A phenylalanine on a loop between helices stands at the center of this site, with acidic residues to one side and basic ones to the other. It belongs to the target, a KTSC domain-containing protein from Alphaproteobacteria, and the binder is a 126-residue nanobody. All structures and binding outcomes here come from prediction, and none has been measured in the laboratory.

Target sequence: MPSTSIRKTEYDPDSKTLSVWFVASGKRYEFENVPPDIYAEFRAAFAKGRYFNDHIRNHFRYRLVPTDDR

Starting nanobody: QVQLQESGGGLVMTGGSLRLSCAVSGRSFSDLTYAWFRQAPGKEREFVSGMGAIGGRTYSADSVKDRFTISRDKTKNTVYLQMNSLKPEDTAVYYCAAARVSKASDSSGSDGADYWGQGTQVTVSS

Structure prediction before any mutation:
């Protein structure tokens, strides 16, 4: 079990944009066109890092976003 | 009120297979997300495999992801863990866990569970 690989998530249902902040790097990534049902499953997952790796990483176009909380 | 009852544990040789069952009773099977956790003696309880409530997408710990598969049968209100290629380090008590989707948080691990089964022992011998 990853202990705390994901620090924070935000989801905009209108644009379907998912933001994920990672604990280790402090980096924020934005994922495009994430369906609401995937976000709902991800938010409820017992192991969010594992869910992310299996169903979000490499499944949606994304970009690295500079964060104020570097 | 939701109750979870595990079964299917036992003694198995290295390389063998077992299927664990978690019978779910009480309110709506589809309102819950499920996972299996395990705890070996002297170790912390750890996540094994989980399944999303809506799409049923599965996700697993690296140590088991090519060997263990979580699944469900909605007609029987049962969640399964198929365990293949078992190793001595898989020896543990296995727990079924569930959480209401509406109670979801950013927290991971066992702290997110609303309901727990009593556990079933799996022992893998060489």
């Amino acid at each position: 079990m990853p202990s705390t690989s994901i620090r924070k998530t935000e989801y905009d249902p209108d644009s379907k944009t998912l933001s994920v902040w990672f604990v280790a790097s402090g980096k924020r990534y934005e994922f495009e066109n994430v369906p609401p049902d995937i976000y709902a499953e991800f938010r409820a997952a017992f192991a969010k890092g594992r869910y992310f790796n299996d169903h979000i990483r490499n499944h949606f176009r994304y970009r690295l976003v500079p964060t104020d909380d570097r | 009120q939701v109750q979870l009852q595990e079964s299917g544990g036992g003694l198995v040789m290295t390389g063998g297979s077992l299927r664990l069952s978690c019978a779910v009773s009480g309110r709506s099977f589809s309102d819950l997300t499920y996972a299996w956790f395990r705890q070996a003696p002297g170790k912390e309880r750890e996540f094994v495999s989980g399944m999303g409530a809506i799409g049923g997408r599965t996700y697993s710990a690296d140590s088991v992801k090519d060997r263990f598969t979580i699944s469900r049968d909605k007609t029987k209100n049962t969640v399964y863990l198929q365990m293949n290629s078992l190793k001595p380090e898989d020896t543990a008590v296995y727990y079924c866990a569930a959480a209401r989707v509406s109670k979801a948080s950013d927290s991971s691990g066992s702290d997110g569970a609303d309901y727990w089964g009593q556990g079933t022992q799996v022992t893998v011998s060489s």

Residues are numbered sequentially along each chain, not by an antibody scheme. The phenylalanine is target Phe46, and the nanobody surrounds it with Thr33 and Ala35 of CDR1, Phe37 and Phe47 of the framework, and Ala97, Ala99 and Ala113 of CDR3. CDR2 lies against the helices carrying target Glu41 and Tyr51, while CDR3 reaches target Arg43 and Lys48. Each step makes substitutions in the template, the best nanobody so far, and is judged against it.

The first step, Arg57→Tyr/Ala98→Phe/Ser105→Thr, is computed to be unfavorable. In CDR2, Arg57 forms salt bridges with target Asp37 and Glu41. Tyrosine still rests against target Ile38, Tyr51 and His55 but offers the acids no charge, a plausible cost. The CDR3 substitutions leave their contacts unchanged, and the starting nanobody remains the template.

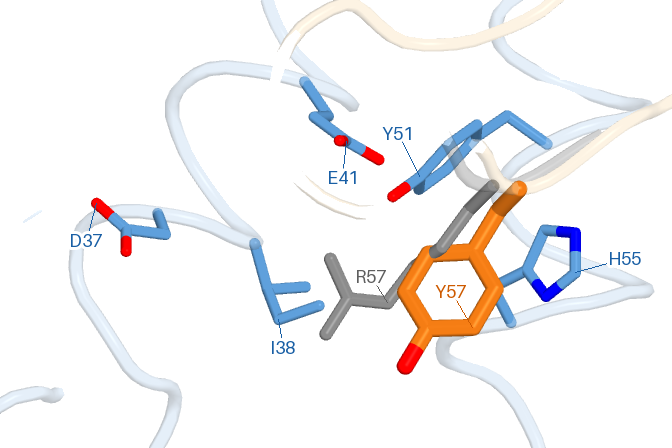
Arg57→Tyr beside target Asp37, Ile38, Glu41, Tyr51 and His55, with the old side chain gray, the new one orange and target residues blue. Here and below, any dashes link polar atoms that lie close in one sampled model; the text follows the consensus of the predictions, so the two can differ.

With Arg57→Asn/Ser105→Lys/Ser108→Asp, the modelled interface improves. Asn57 also gives up the salt bridges, but its short amide hydrogen-bonds to target Glu41 and Tyr51, so charge appears dispensable here. In CDR3, Lys105 keeps the backbone hydrogen bond to target Lys48. Asp108 settles against target Ala47 and Lys48 and bonds to the latter's backbone, where serine made only glancing contact. Either site could supply the gain, and all three substitutions enter the template.

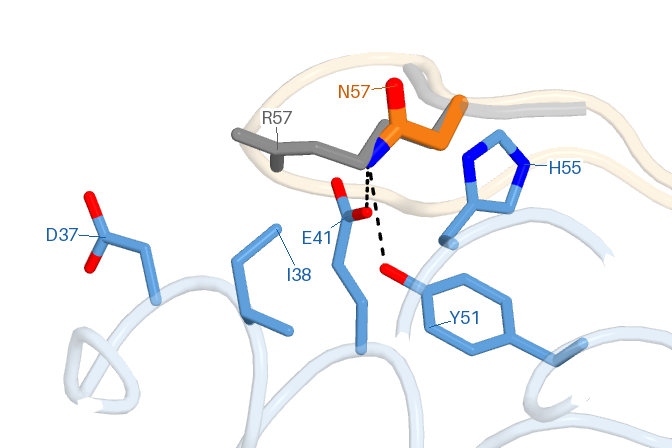
Arg57→Asn with target Asp37, Ile38, Glu41, Tyr51 and His55.

Asp31→Ser/Asn57→Tyr/Ser102→Thr is predicted to diminish binding sharply. Tyr57 adds packing on target Ile38 but loses the amide's hydrogen bonds to Glu41 and Tyr51. Binder positions 31 and 102 hardly meet the target, which makes the tyrosine the likeliest cause.

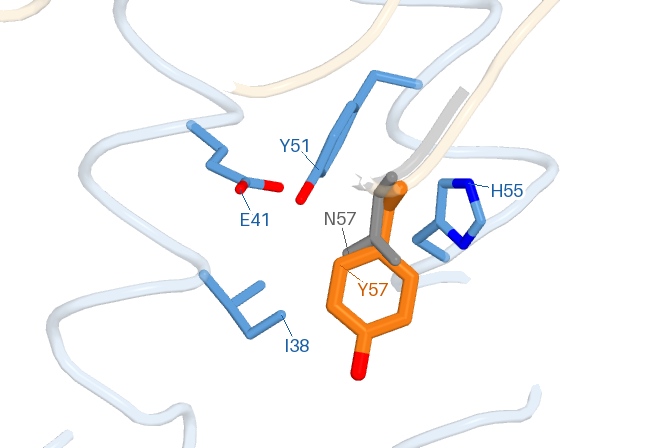
Asn57→Tyr with target Ile38, Glu41, Tyr51 and His55.

Gly56→Leu/Tyr59→His/Gly109→Gln is computed to be strongly unfavorable, and no reliable complex emerges. In the template, Tyr59 of CDR2 lies among target Ala45, Ala47, Arg50 and Tyr51 and hydrogen-bonds to the Phe46 backbone. The glycines bond through their backbones, Gly56 to target Glu41 and Gly109 to target Phe46. A shorter ring or added bulk could disturb this arrangement.

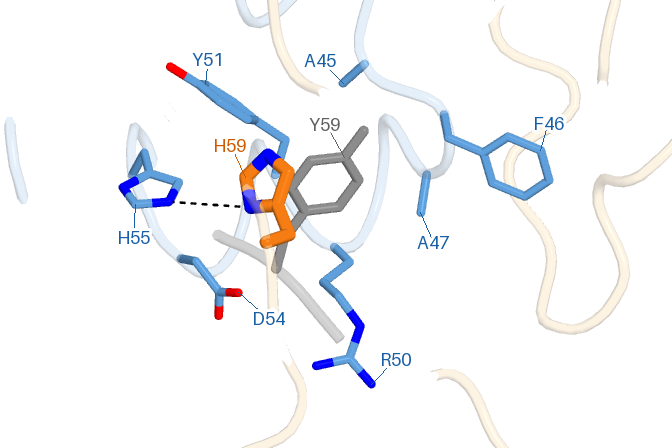
Tyr59→His with target Ala45, Phe46, Ala47, Arg50 and Tyr51.

The next step, Thr33→Ser/Gly55→Ile/Ala99→Arg, is predicted to boost binding. Ile55 retains the backbone bond to target Glu41 and adds packing on Asp37, Ile38 and Glu41. Arg99 still touches target Phe46 and now hydrogen-bonds to the backbone of Ala44 and Ala45, whose carbonyls suit a long donor. These gains seem to outweigh Ser33's looser contact and the arginine's proximity to the like charge of target Lys48. The set is carried forward.

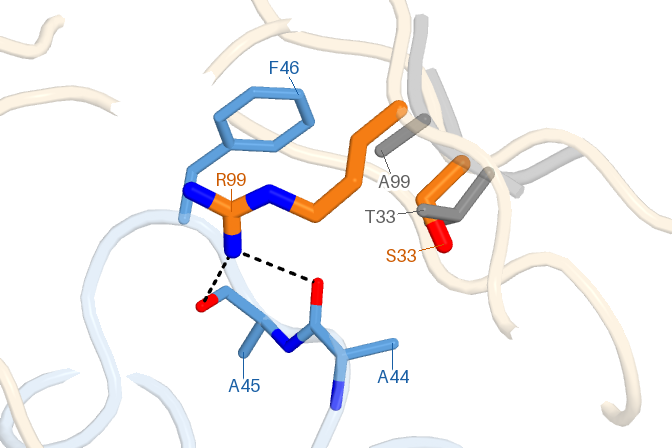
Ala99→Arg and Thr33→Ser with target Ala44, Ala45 and Phe46.

After Tyr34→Lys/Val101→Gly, the modelled interface improves. The substituted residues' own contacts do not explain why: position 34 in CDR1 only grazes target Phe46 either way, and Gly101 in CDR3 gives up valine's packing on target Ala44. However, binder Ser33 now packs on Ala44 and bonds to its backbone, and binder Asp106 gains a backbone bond to target Lys48. The loops may be settling more comfortably. This variant becomes the template.

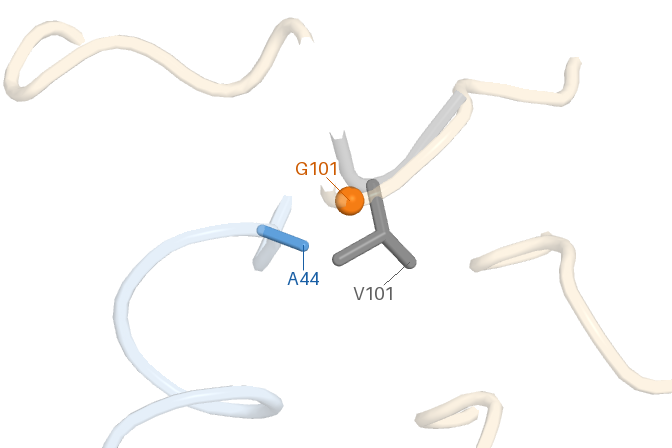
Val101→Gly beside target Ala44.

Ile55→Tyr/Asn57→Tyr/Arg99→Gln is predicted to impair binding. Tyr55 reproduces the isoleucine's contacts, but Tyr57 lacks the hydrogen bond to target Tyr51. Gln99 bonds to the backbone of target Ala44 instead of Ala45 and no longer packs on Ala44. Removing the positive charge near target Lys48 evidently does not make up for the rest.

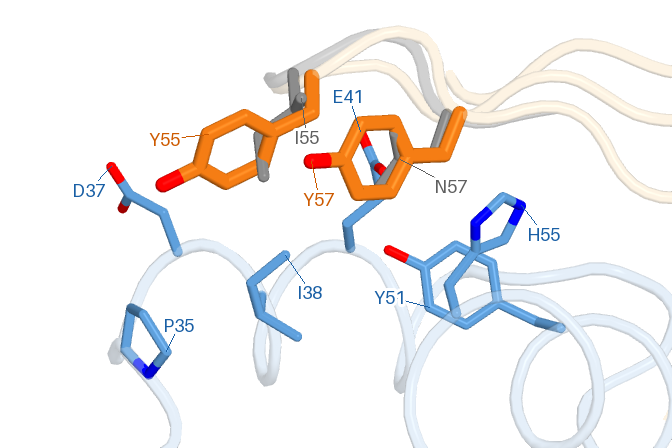
Asn57→Tyr and Ile55→Tyr with target Asp37, Ile38, Glu41, Tyr51 and His55.

The modelled interface deteriorates markedly with Thr58→His/Tyr59→Trp. His58 preserves the backbone bond to target His55, and Trp59 still bonds to the Phe46 backbone, though it leaves target Ala47. Nearby, binder Ile54 loses its bond to target Glu41 and binder Asn57 its packing on target Tyr51. The larger rings may displace CDR2, suggesting that shape matters as well as hydrogen bonding.

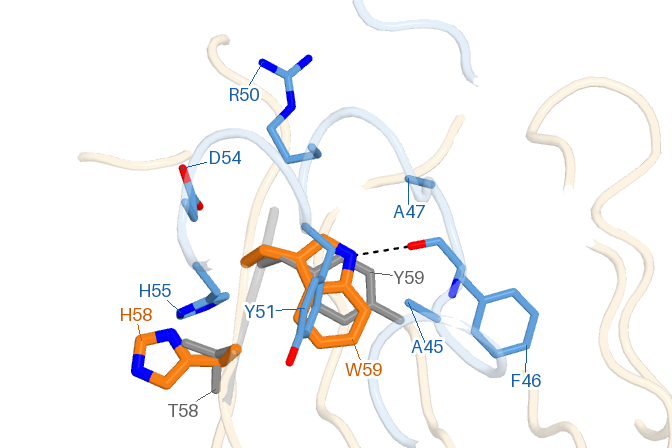
Tyr59→Trp and Thr58→His with target Phe46, Ala47, Arg50, Tyr51 and His55.

Ser33→Leu/Lys34→Arg/Arg99→His is computed to be unfavorable. Leu33 packs on target Ala44 but has no hydroxyl for its backbone. His99 bonds there instead, giving up arginine's link to target Ala45, while Arg34 remains peripheral. Binder Asp106 and Ser107 also release target Lys48, and a new salt bridge from binder Lys65 to target Asp54 does not rescue the variant.

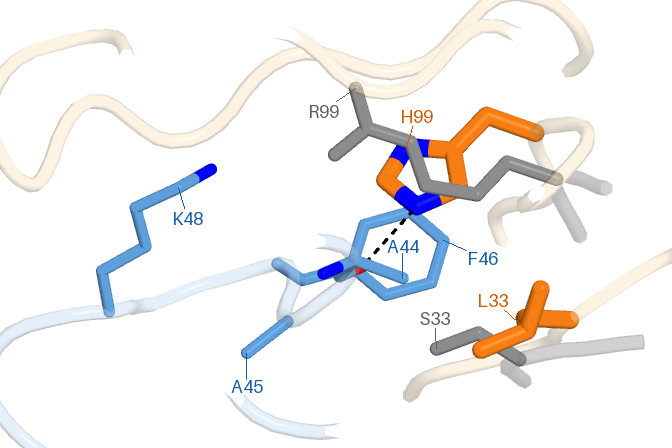
Arg99→His and Ser33→Leu with target Ala44, Ala45, Phe46 and Lys48.

Restoring starting residues through Ile55→Gly/Asn57→Arg/Arg99→Ala is predicted to diminish binding. The salt bridges to target Asp37 and Glu41 return, but position 55 loses its packing, position 57 its bond to target Tyr51, and position 99 its bond to target Ala45. Close packing and short polar links seem to be worth more together than the ion pairs.

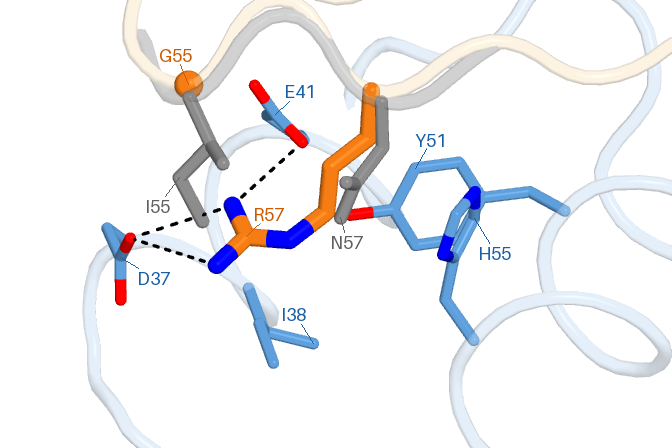
Asn57→Arg and Ile55→Gly with target Asp37, Ile38, Glu41, Tyr51 and His55.

For Asn57→Ile/Tyr59→Phe/Gly109→Tyr, the modelled interface deteriorates severely, leaving no trustworthy pose. The new CDR2 side chains cannot hydrogen-bond to target Tyr51 or the Phe46 backbone, and a large ring replaces a glycine that sits against Phe46. Which matters most is unresolved.

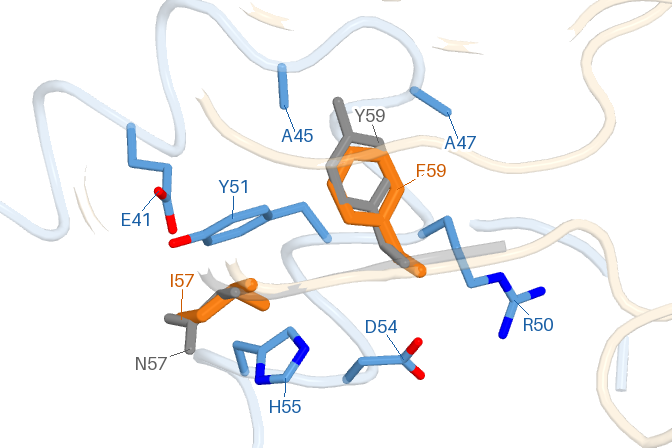
Tyr59→Phe and Asn57→Ile with target Glu41, Ala45, Ala47, Arg50 and Tyr51.

Gly56→Asn/Tyr59→Leu is predicted to impair binding greatly. Asn56 maintains the backbone bond to target Glu41. Leu59 still touches target Ala47, Arg50 and Tyr51, but loses both Ala45 and the hydrogen bond to Phe46. Hydrophobic contact alone appears to be a poor replacement for tyrosine.

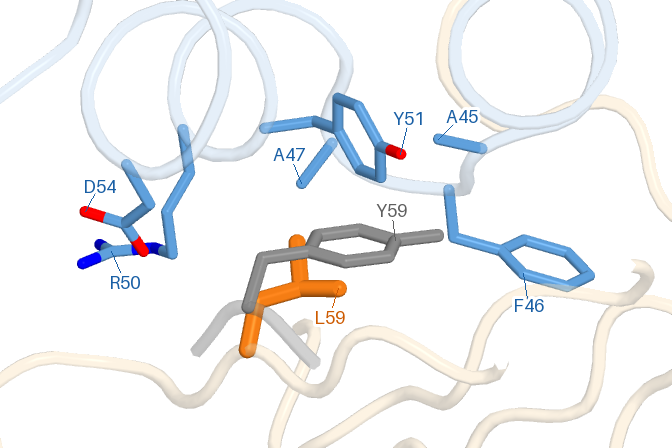
Tyr59→Leu with target Ala45, Phe46, Ala47, Arg50 and Tyr51.

The pair Asn57→Asp/Arg99→Leu is computed to be highly unfavorable. Aspartate matches asparagine in shape and keeps its contacts, yet puts a negative charge beside target Glu41. Leu99 packs on target Ala44 and Phe46 but cannot bond to the Ala45 backbone. Repulsion and the lost donor may both contribute.

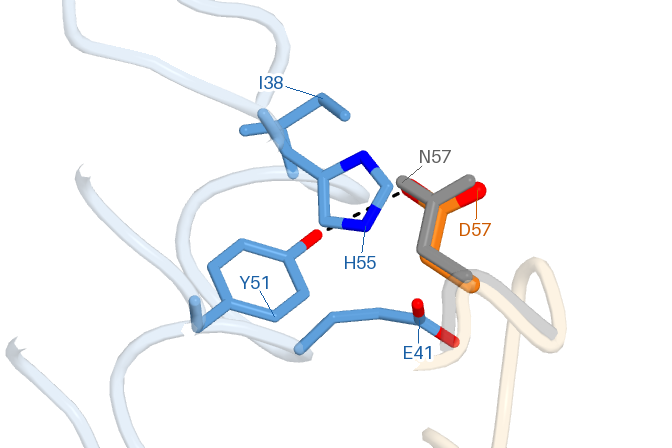
Asn57→Asp with target Ile38, Glu41, Tyr51 and His55.

Asp106→His/Ser107→Lys/Asp108→Tyr leaves predicted binding about the same. This CDR3 stretch lets go of target Lys48: His106 and Tyr108 find no stable partner, and Lys107 moves against target Lys8. That so much can change at so little cost suggests an adaptable edge of the interface. The template is retained.

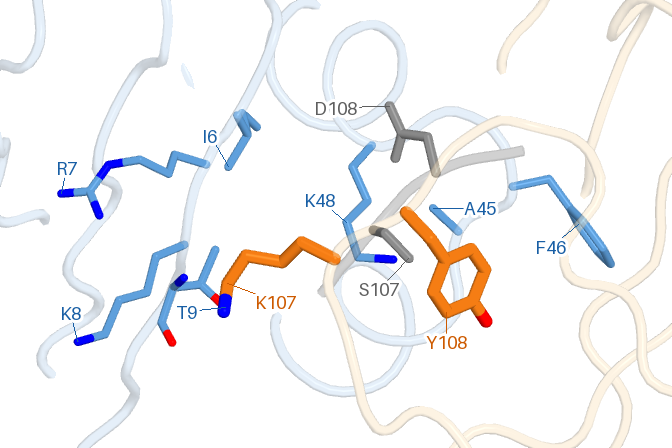
Asp108→Tyr and Ser107→Lys with target Arg7, Lys8, Thr9, Phe46 and Lys48.

Tyr59→Phe/Arg99→Lys/Asp108→Glu is predicted to diminish binding, conservative though each substitution is. Phe59 stays against target Arg50 and Tyr51 but, without a hydroxyl, forms no bond to the Phe46 backbone. Lys99 keeps the bond to target Ala45 while losing contact with Ala44, and Glu108 shifts from target Lys48 to Arg7. Since the region around position 108 has just tolerated change, suspicion falls more on the other two.

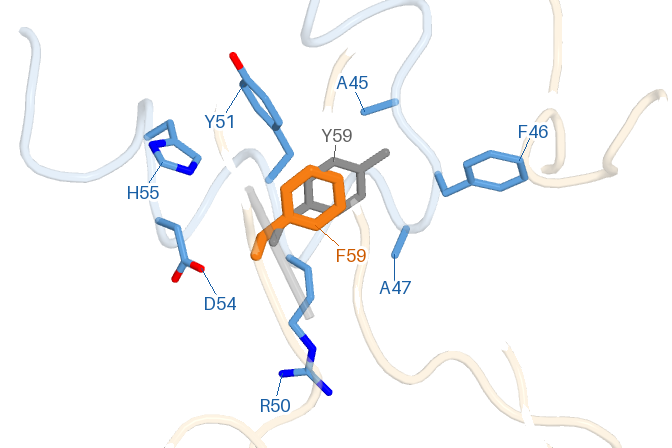
Tyr59→Phe with target Ala45, Phe46, Ala47, Arg50, Tyr51 and Asp54.

With Gly52→Arg/Asn57→Tyr, the modelled interface deteriorates drastically and the nanobody cannot be placed with confidence. In the template, Gly52 of CDR2 just brushes target Glu41. Earlier Tyr57 variants still adopted a pose, so crowding by the arginine is a reasonable inference, despite its complementary charge.

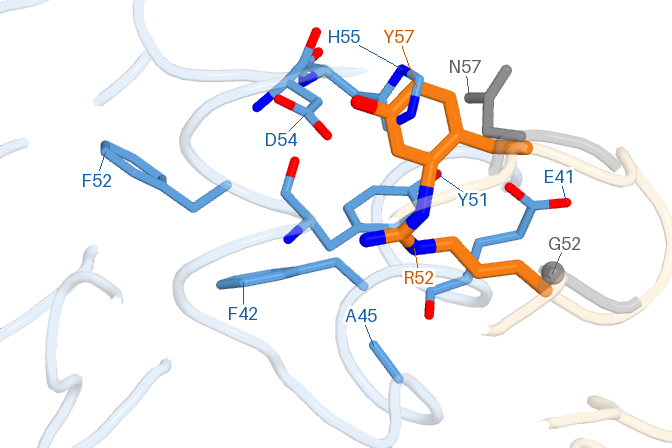
Asn57→Tyr and Gly52→Arg, superimposed on the template's pose, with target Glu41, Phe42, Ala45, Tyr51 and His55.

Gly56→Ala/Ser107→Ala is computed to be roughly neutral. These positions bond through their backbones, to target Glu41 and Lys48 respectively, and alanine preserves both links. Neither the glycine nor the serine hydroxyl seems essential, and the template stands.

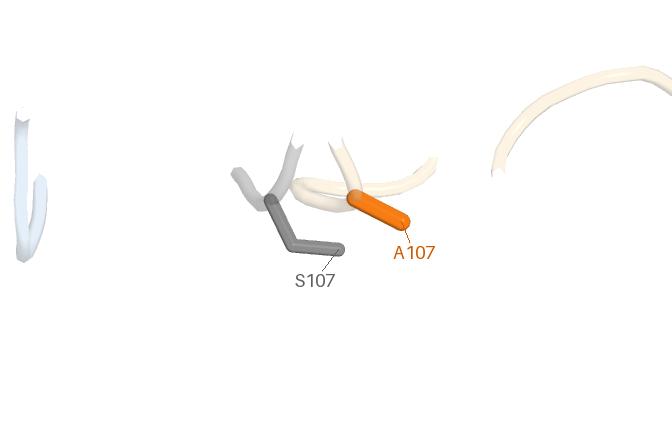
Ser107→Ala, with no target residue near enough to be drawn.

Gly52→Ser/Tyr59→Phe/Gly109→Ala is predicted to impair binding severely, with no dependable pose. Phe59 removes the hydroxyl that bonds to the backbone of target Phe46, but an earlier variant stayed in place without it. Even small side chains may therefore be hard to fit at position 52 or 109.

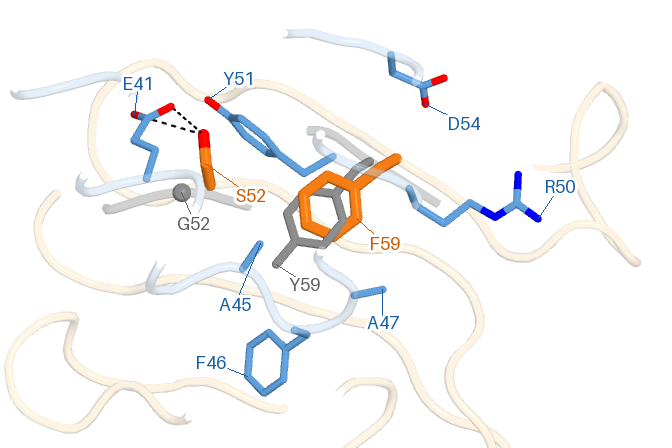
Tyr59→Phe and Gly52→Ser with target Glu41, Ala45, Phe46, Arg50 and Tyr51.

Gly52→Arg/Asn57→Ile/Thr58→Tyr is computed to be very unfavorable, and again the complex is too uncertain to interpret. The substitutions add bulk where CDR2 meets target Glu41 and His55 and remove the amide that bonds to target Tyr51. Crowding and lost polarity are both possible causes.

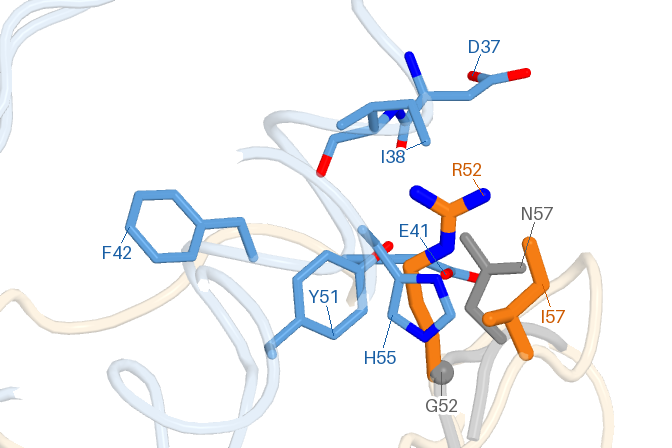
Asn57→Ile and Gly52→Arg, superimposed on the template's pose, with target Asp37, Ile38, Glu41, Tyr51 and His55.

The best design is thus the template from the sixth step, carrying Thr33→Ser/Tyr34→Lys/Gly55→Ile/Arg57→Asn/Ala99→Arg/Val101→Gly/Ser105→Lys/Ser108→Asp. Its interface is modelled with confidence, and its predicted binding is far better than that of the starting nanobody.

Final nanobody: QVQLQESGGGLVMTGGSLRLSCAVSGRSFSDLSKAWFRQAPGKEREFVSGMGAIIGNTYSADSVKDRFTISRDKTKNTVYLQMNSLKPEDTAVYYCAARRGSKAKDSDGSDGADYWGQGTQVTVSS

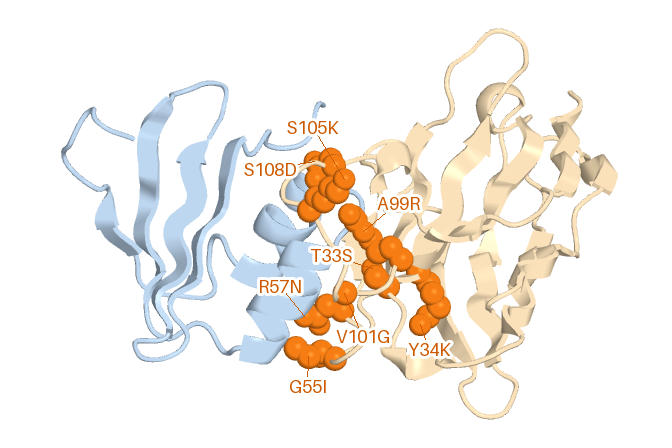
The whole final complex, with the target pale blue, the nanobody pale orange and the side chains that differ from the start shown as orange spheres.

The predictions favor a binder that encloses target Phe46 and hydrogen-bonds to the backbone around it. Binder Ala35, Phe37, Phe47, Ala97 and Ala113 supply the nonpolar enclosure, although none was varied. At its rim, the favored residues are tyrosine at 59, combining a flat ring with a donor to target Phe46, arginine at 99, reaching target Ala45, and serine at 33, bonding to target Ala44. Along the target's helices, the predictions favor a hydrophobic side chain such as isoleucine at binder position 55 and a small, neutral amide at 57 for target Tyr51, with the CDR2 backbone holding Glu41 and His55.

Because substitutions came in groups, these preferences are inferences. Every step that replaces binder Tyr59 or Arg99 is computed to be unfavorable, as is every step that puts an aromatic, aliphatic or acidic residue at 57. Glycines 52 and 109 are best left alone, since no variant altering either finds a reliable pose. Binder positions 106 to 108 offer the most freedom, and position 56 accepts alanine.